# Design review: a nanobody against an archaeal DUF4258 protein

The target was a DUF4258 domain-containing protein from a Candidatus Woesearchaeota archaeon, or possibly one domain of it: MKFSNIIIEDKIKEKILTKHRVEAEEIKRVLLSNPLVLRAKYERYMAIGKDEIYLTIIFESKKDITSIITAYHSSEAQIKLYKKKKF

The starting binder was a 125-residue nanobody (VHH): QVQLVESGGGSVQAGGSLRLSCAASGRTDSIYFVAWFRQAPGKERENVAVIRLSRGRTYYAESVKGRFTISRDNAKNTVYLQMNSLKPEDTAVYYCAATGPGARDFDDPNSYAYWGQGTQVTVSS

The two are predicted to dock like this:
């Protein structure tokens, strides 16, 4: 999946940083790293990828706009899924 | 699996400094984050600082920013908390905690799989 026009609202940026200890720059790097993308229900997607460590990013994608909902450090199960599907 | 041992606690007058140490042993390659928590009498355990071990990115509670510094020595498997400009309200038992992948809410003690026994810090006025 190609990612363009990545939008992270300031309120979401602050929550993700203060609660999940994830930076906006890390989110962007993971999305540009050819992550594993899974479709959730409705317009929601999950990306799993590695920058320095593994991140899981929840986003919506509409009309070439990627809107970040949340991001956090990937669970062991999500890391295993990434490795199984990408390697 | 992972054992954490704190040291460096003690008594100090307000304005003083202490350095806490958290030595990790066992499967230390399984931990990604180390945090310091503290618990004052009658209060809930609260996050003070967090460090990401891989590149040393640090995070602090607002009440300690500019006074406390979390750091690491990966060769010694040890994390430090340098506490400067100490105040009586910093009096608490300080705990080292660690977690591997999948931690989501770093302020929540339940996000951390491993805990030390705690070290007392007492700041007198």

The site comprised a charged stretch of the target from Leu17 to Arg29, a loop carrying Glu52 and Ile53, and a segment running from strand residues Tyr72 and His73 to helical Ile79. In the starting model, the binder's CDR2 loop faced target Glu23, Glu26 and Glu52, while CDR3 lay along target Lys19 to Arg21 and Tyr72 to Ile79. Numbering is sequential along each chain and follows no antibody scheme.

All structures and outcomes here came from computation, and no affinity was measured. Each mutant was made from and compared with the baseline, the best design up to that point.

## A103S

A103S, in CDR3, was predicted to be harmful. Binder Ala103 had only grazed target His73, and the serine mutant could not be placed reliably on the target. A hydroxyl may have been costly to bury here without a partner.

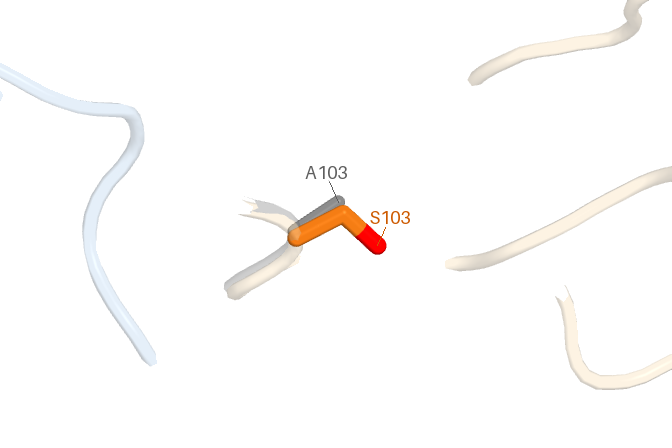
A103S, with the old side chain gray and the new one orange; target residues, blue in close-ups, are too distant to appear here. Dashes in these pictures mark polar contacts in a single prediction; a bond that most other predictions lack is treated as absent in the text.

## P101H

Predicted binding was essentially unchanged by P101H. The CDR3 proline rested against target Ile79, and histidine reached Glu76 as well. The wider contact brought no evident benefit, so proline stayed.

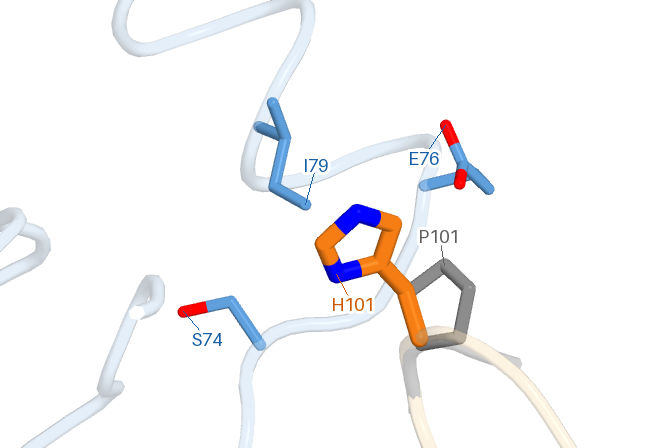
P101H beside target Ser74, Glu76 and Ile79.

## R57A

In CDR2, R57A was predicted to be harmless. Alanine gave up the arginine's packing and salt bridge with target Glu23, suggesting that this pairing contributed little in the starting design. The change was not adopted.

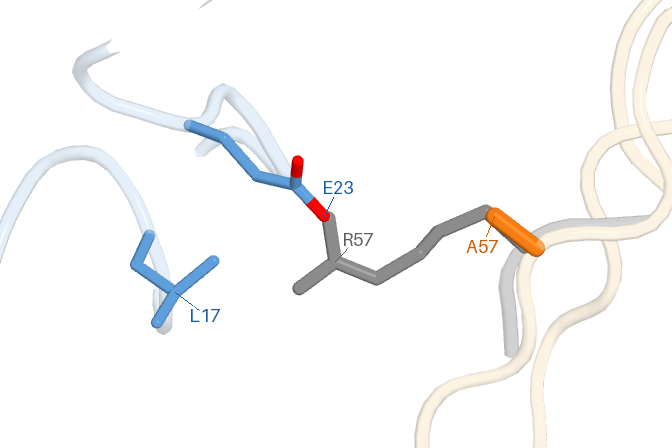
R57A with target Leu17 and Glu23.

## A103R

The calculation disfavored A103R. Replacing the alanine near target His73 left no dependable binding arrangement, perhaps because a long, charged side chain could not be accommodated in this part of CDR3.

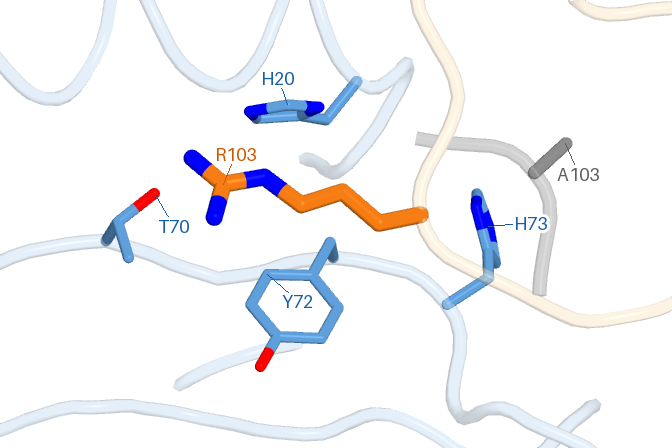
A103R with target His20, Thr70, Tyr72 and His73.

## R57S

R57S was predicted to be tolerated, with no gain. Serine merely brushed target Glu23, so the salt bridge again appeared dispensable. The baseline retained arginine.

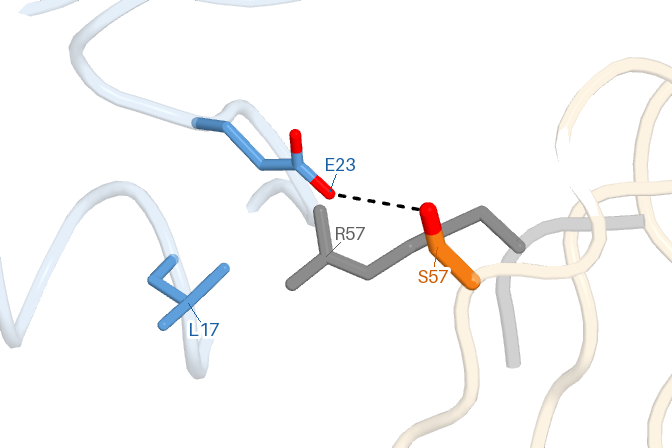
R57S near target Leu17 and Glu23.

## A103H

Predicted binding was weaker with A103H. Alanine's light contact with target His73 gave way to an uncertain placement of the binder. Serine, arginine and histidine differ widely in size, which made their shared polarity a plausible cause.

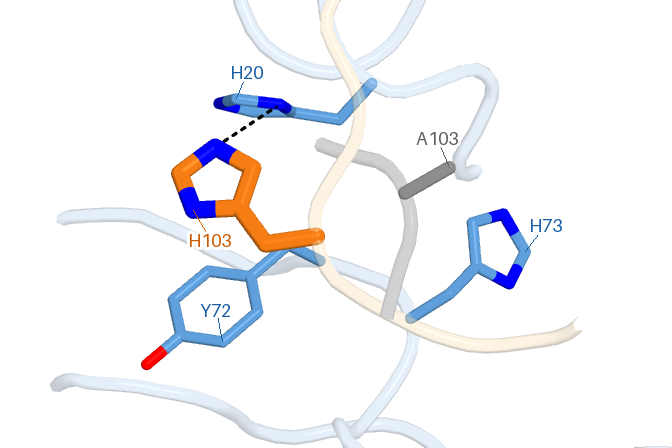
A103H with target His20, Tyr72 and His73.

## R57W

R57W was expected to hurt, and the mutant had no convincing docked position. Losing the salt bridge to target Glu23 was an unlikely explanation by itself, since alanine and serine had been tolerated. The bulky, rigid indole may have fitted poorly against this acidic patch.

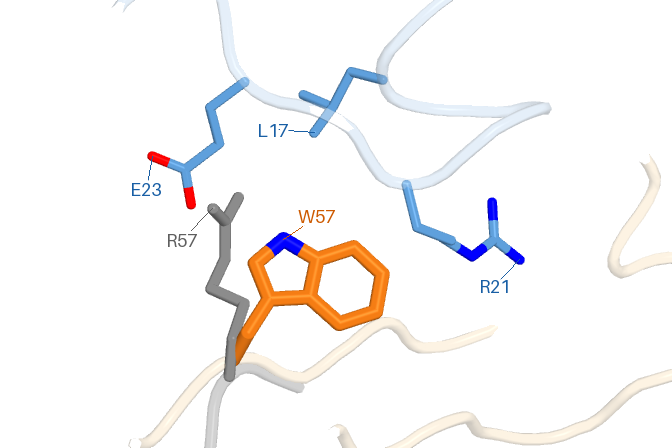
R57W laid onto the baseline's pose, with target Leu17, Arg21 and Glu23.

## R55G

The calculation favored R55G, which became the baseline. The CDR2 arginine had packed against target Glu52 and formed a salt bridge with it, whereas glycine hardly reached it. Its neighbors gained, however: binder Arg52 hydrogen-bonded to target His73, binder Ser54 to the backbone of target Glu52, and binder Arg57 settled against target Glu26. Glycine's small size and backbone freedom may have let the whole loop seat better.

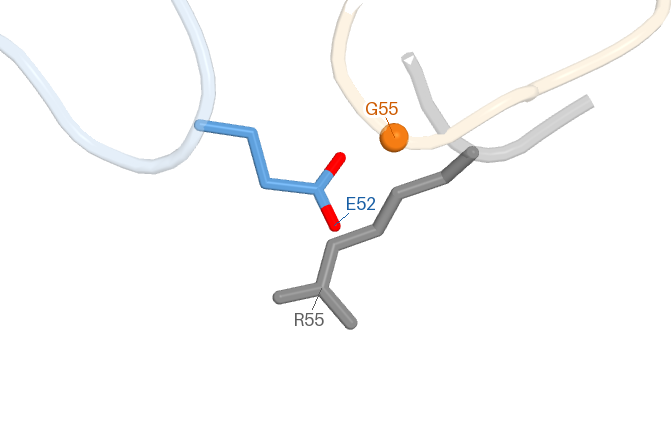
R55G beside target Glu52.

## G102Y

G102Y was predicted to be severely damaging. Binder Gly102 had made a backbone-to-backbone hydrogen bond with target Ser74, and no reliable complex emerged with tyrosine. So close an approach of the main chains probably left no room for a ring.

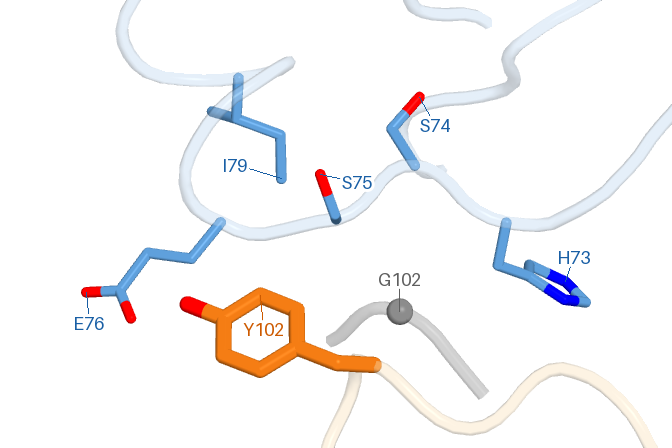
G102Y with target His73, Ser74, Ser75, Glu76 and Ile79.

## A103V

Predicted binding was stronger with A103V, and the change was carried forward. Valine, like alanine, only skimmed target His73, so direct contact did not explain the gain. Elsewhere, binder Pro101 regained packing against target Ile79, while binder Tyr59 lost its contact with target Leu17. A compact nonpolar residue may have supported the shape of CDR3, although the polar alternatives had been tried on an earlier baseline.

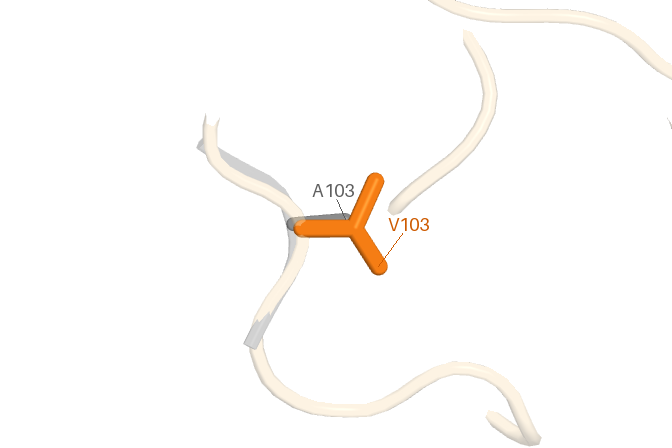
A103V, with no target residue near enough to be drawn.

## R57H

R57H was predicted to be harmful. In this baseline, binder Arg57 formed salt bridges with target Glu23, Glu26 and Glu52, despite lying near the like charge of target Arg29. Histidine kept only a faint contact with Glu26, and binder Tyr32 came away from target Ile53. A shorter, mostly neutral ring presumably could not replace an arginine now more engaged than at the start.

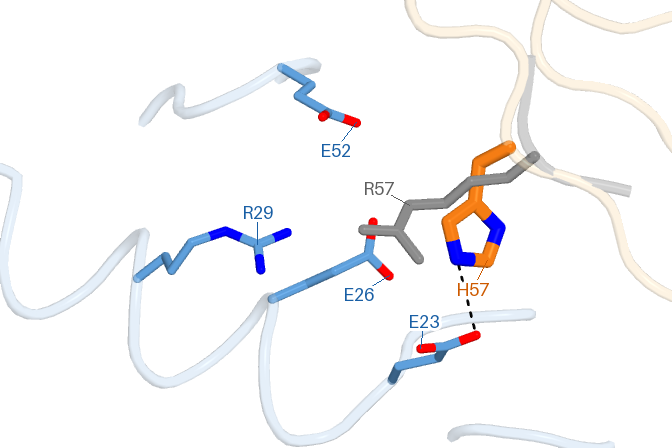
R57H among target Glu23, Glu26, Arg29 and Glu52.

## T58A+D107N

T58A+D107N was expected to help, and both changes entered the baseline. Binder position 58, in CDR2, made no lasting target contact before or after. In CDR3, the Asp107 salt bridge to target Arg21 gave way to a hydrogen bond from Asn107 to the backbone of target Thr18. Unlike a carboxylate, an amide can donate to a backbone carbonyl.

Binder Tyr59 also recovered its packing against target Leu17, while binder Tyr32 and Pro101 lost theirs against target Ile53 and Ile79, respectively. Neither change was tested alone, so the benefit could not be assigned to either.

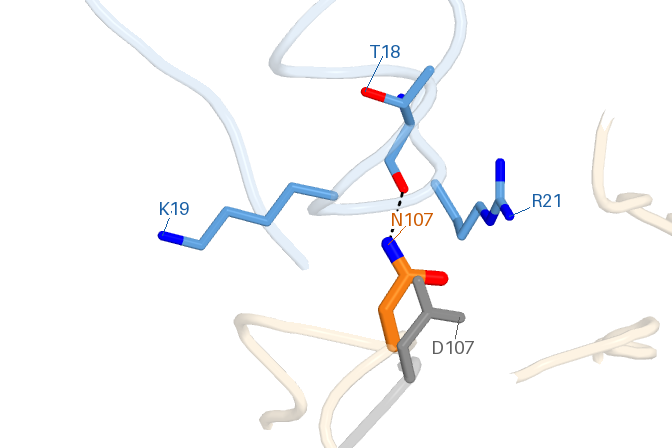
D107N with target Thr18, Lys19 and Arg21.

## I31L

In CDR1, I31L was predicted to be advantageous and was kept. Neither isoleucine nor leucine touched the target consistently, and the contacts offered no explanation.

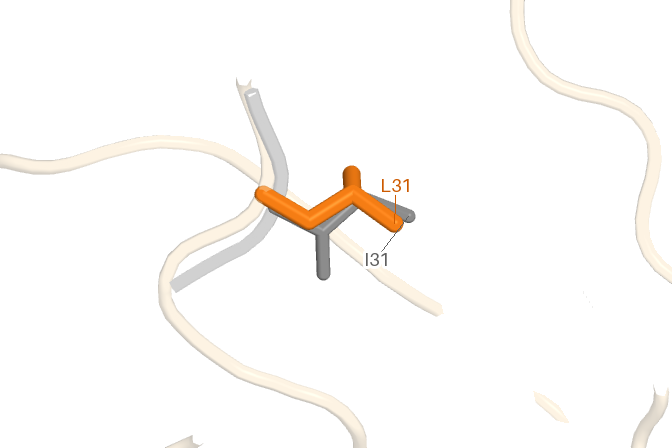
I31L, with no target residue within drawing distance.

## Y59R

Predicted binding was far weaker with Y59R. The CDR2 tyrosine had lain against target Leu17 and Arg21 and hydrogen-bonded to the Arg21 backbone. The mutant could not be docked with confidence. It probably suffered from losing the aromatic surface and from bringing a positive charge toward target Arg21.

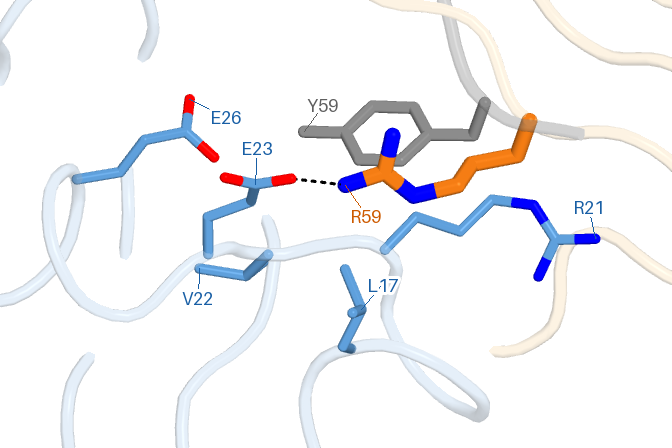
Y59R with target Leu17, Arg21, Val22, Glu23 and Glu26.

## N110K

N110K made no appreciable difference to the prediction and was not retained. This CDR3 position stayed clear of the target with either side chain.

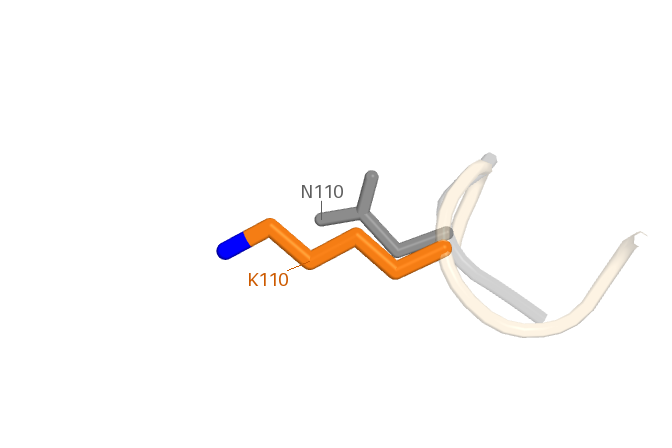
N110K, with no target residue close enough to show.

## D29S

The calculation was indifferent to D29S. Neither residue at this CDR1 position engaged the target steadily, and aspartate remained in the baseline.

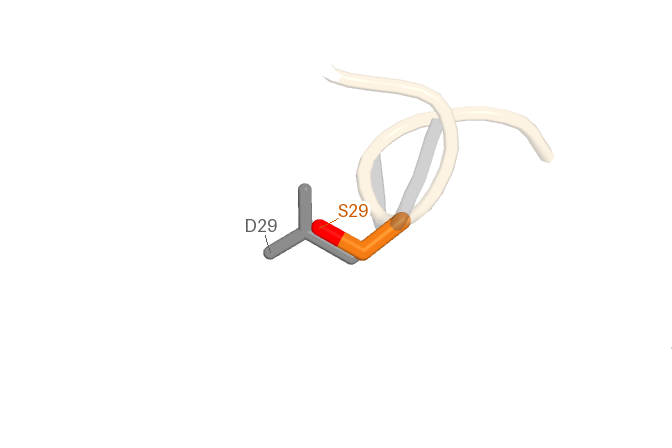
D29S, with no target residue in range.

## S111E

S111E was predicted to be harmless but no better, and was set aside. The CDR3 position lacked a stable target contact in both forms. Binder Tyr59 gained packing against target Glu23, while binder Ser54 lost its hydrogen bond to the backbone of target Glu52.

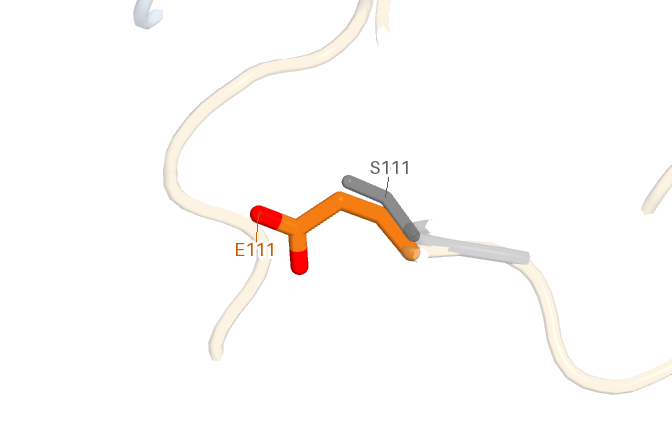
S111E, with no target residue near enough to appear.

## R52V+Y59H

R52V+Y59H was strongly disfavored by the calculation. Binder Arg52 had formed salt bridges with target Glu26 and Glu52 and hydrogen bonds with target His73 and the Arg21 backbone. Valine preserved only the packing against target Ile53. Binder His59 still leaned on target Arg21 but lacked the tyrosine's bond to its backbone and the contact with target Leu17.

Binder Arg57 also lost its bridge to target Glu52 and its proximity to Arg29. New hydrogen bonds from binder Asn47 and Asn107 to target Arg21 did not compensate. Dismantling the CDR2 polar network was the likely cause, but the share of each change was unresolved.

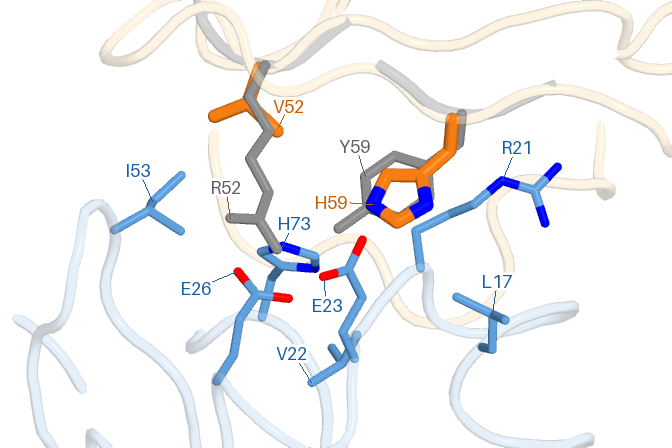
R52V+Y59H with target residues including Leu17, Arg21, Glu26, Ile53 and His73.

## R57K+S111E

R57K+S111E was predicted to be tolerated, leaving the baseline in place. Lysine kept the salt bridge to target Glu23 but not those to Glu26 and Glu52, and it avoided target Arg29. Binder Arg52 lost its bridge to target Glu52, and binder Glu111 stayed off the interface. Since S111E alone had been neutral, lysine appeared an adequate substitute, perhaps because reduced repulsion offset the lost pairings.

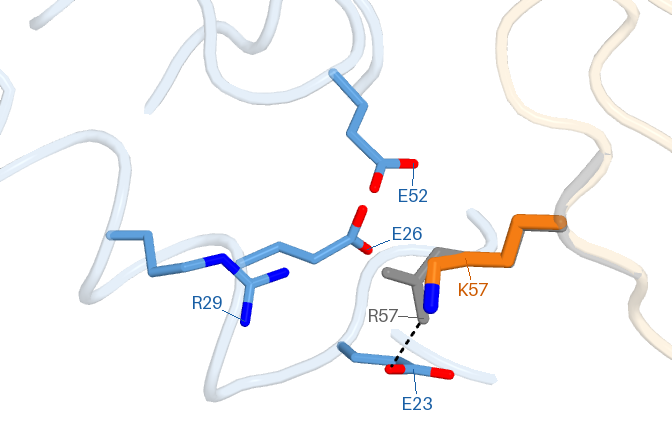
R57K with target Glu23, Glu26, Arg29 and Glu52.

## I31L+R55G+T58A+A103V+D107N

The best design carried these five changes, and its predicted binding was far stronger than that of the start: QVQLVESGGGSVQAGGSLRLSCAASGRTDSLYFVAWFRQAPGKERENVAVIRLSGGRAYYAESVKGRFTISRDNAKNTVYLQMNSLKPEDTAVYYCAATGPGVRDFNDPNSYAYWGQGTQVTVSS

Its interface was modelled with confidence. Alongside the main CDR2 and CDR3 contacts, binder Tyr32 rested against target Ile79, binder Phe33 against target Ile53 and His73, and binder Pro101 against target Glu76.

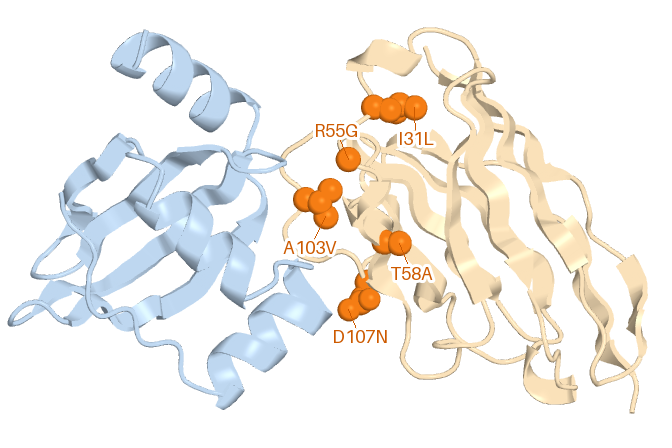
The final complex, with the target pale blue, the binder pale orange and the side chains that differ from the start as orange spheres.

## What this target wants from a binder

In CDR2, the predictions favored a long positive side chain, Arg52, reaching target Glu26 and Glu52, and a hydrogen-bonding aromatic, Tyr59, against target Leu17 and Arg21. Arg52 was replaced only in a double mutant. Binder position 57 accepted small residues early on; once it was more engaged with the acidic patch, lysine was tolerated and histidine was not. More positive charge was not always better, since glycine was preferred to arginine at binder position 55.

In CDR3, the favored designs held the target through the main chain: binder Gly102, Arg104 and Phe106 bonded to target Ser74, His20 and Lys19, respectively. Binder Phe106 also covered target His20, Arg21 and His73, though it was never varied, nor were binder Phe33 and Arg104. The calculation preferred a compact hydrophobic valine at binder position 103, leucine at 31, and Asn107 together with Ala58. Charge changes at binder positions 29, 110 and 111 mattered little.

The predictions argued against a bulky residue at binder position 102, polar or charged residues at 103, aromatic rings at 57, arginine at 59, and giving up Arg52 and Tyr59 together.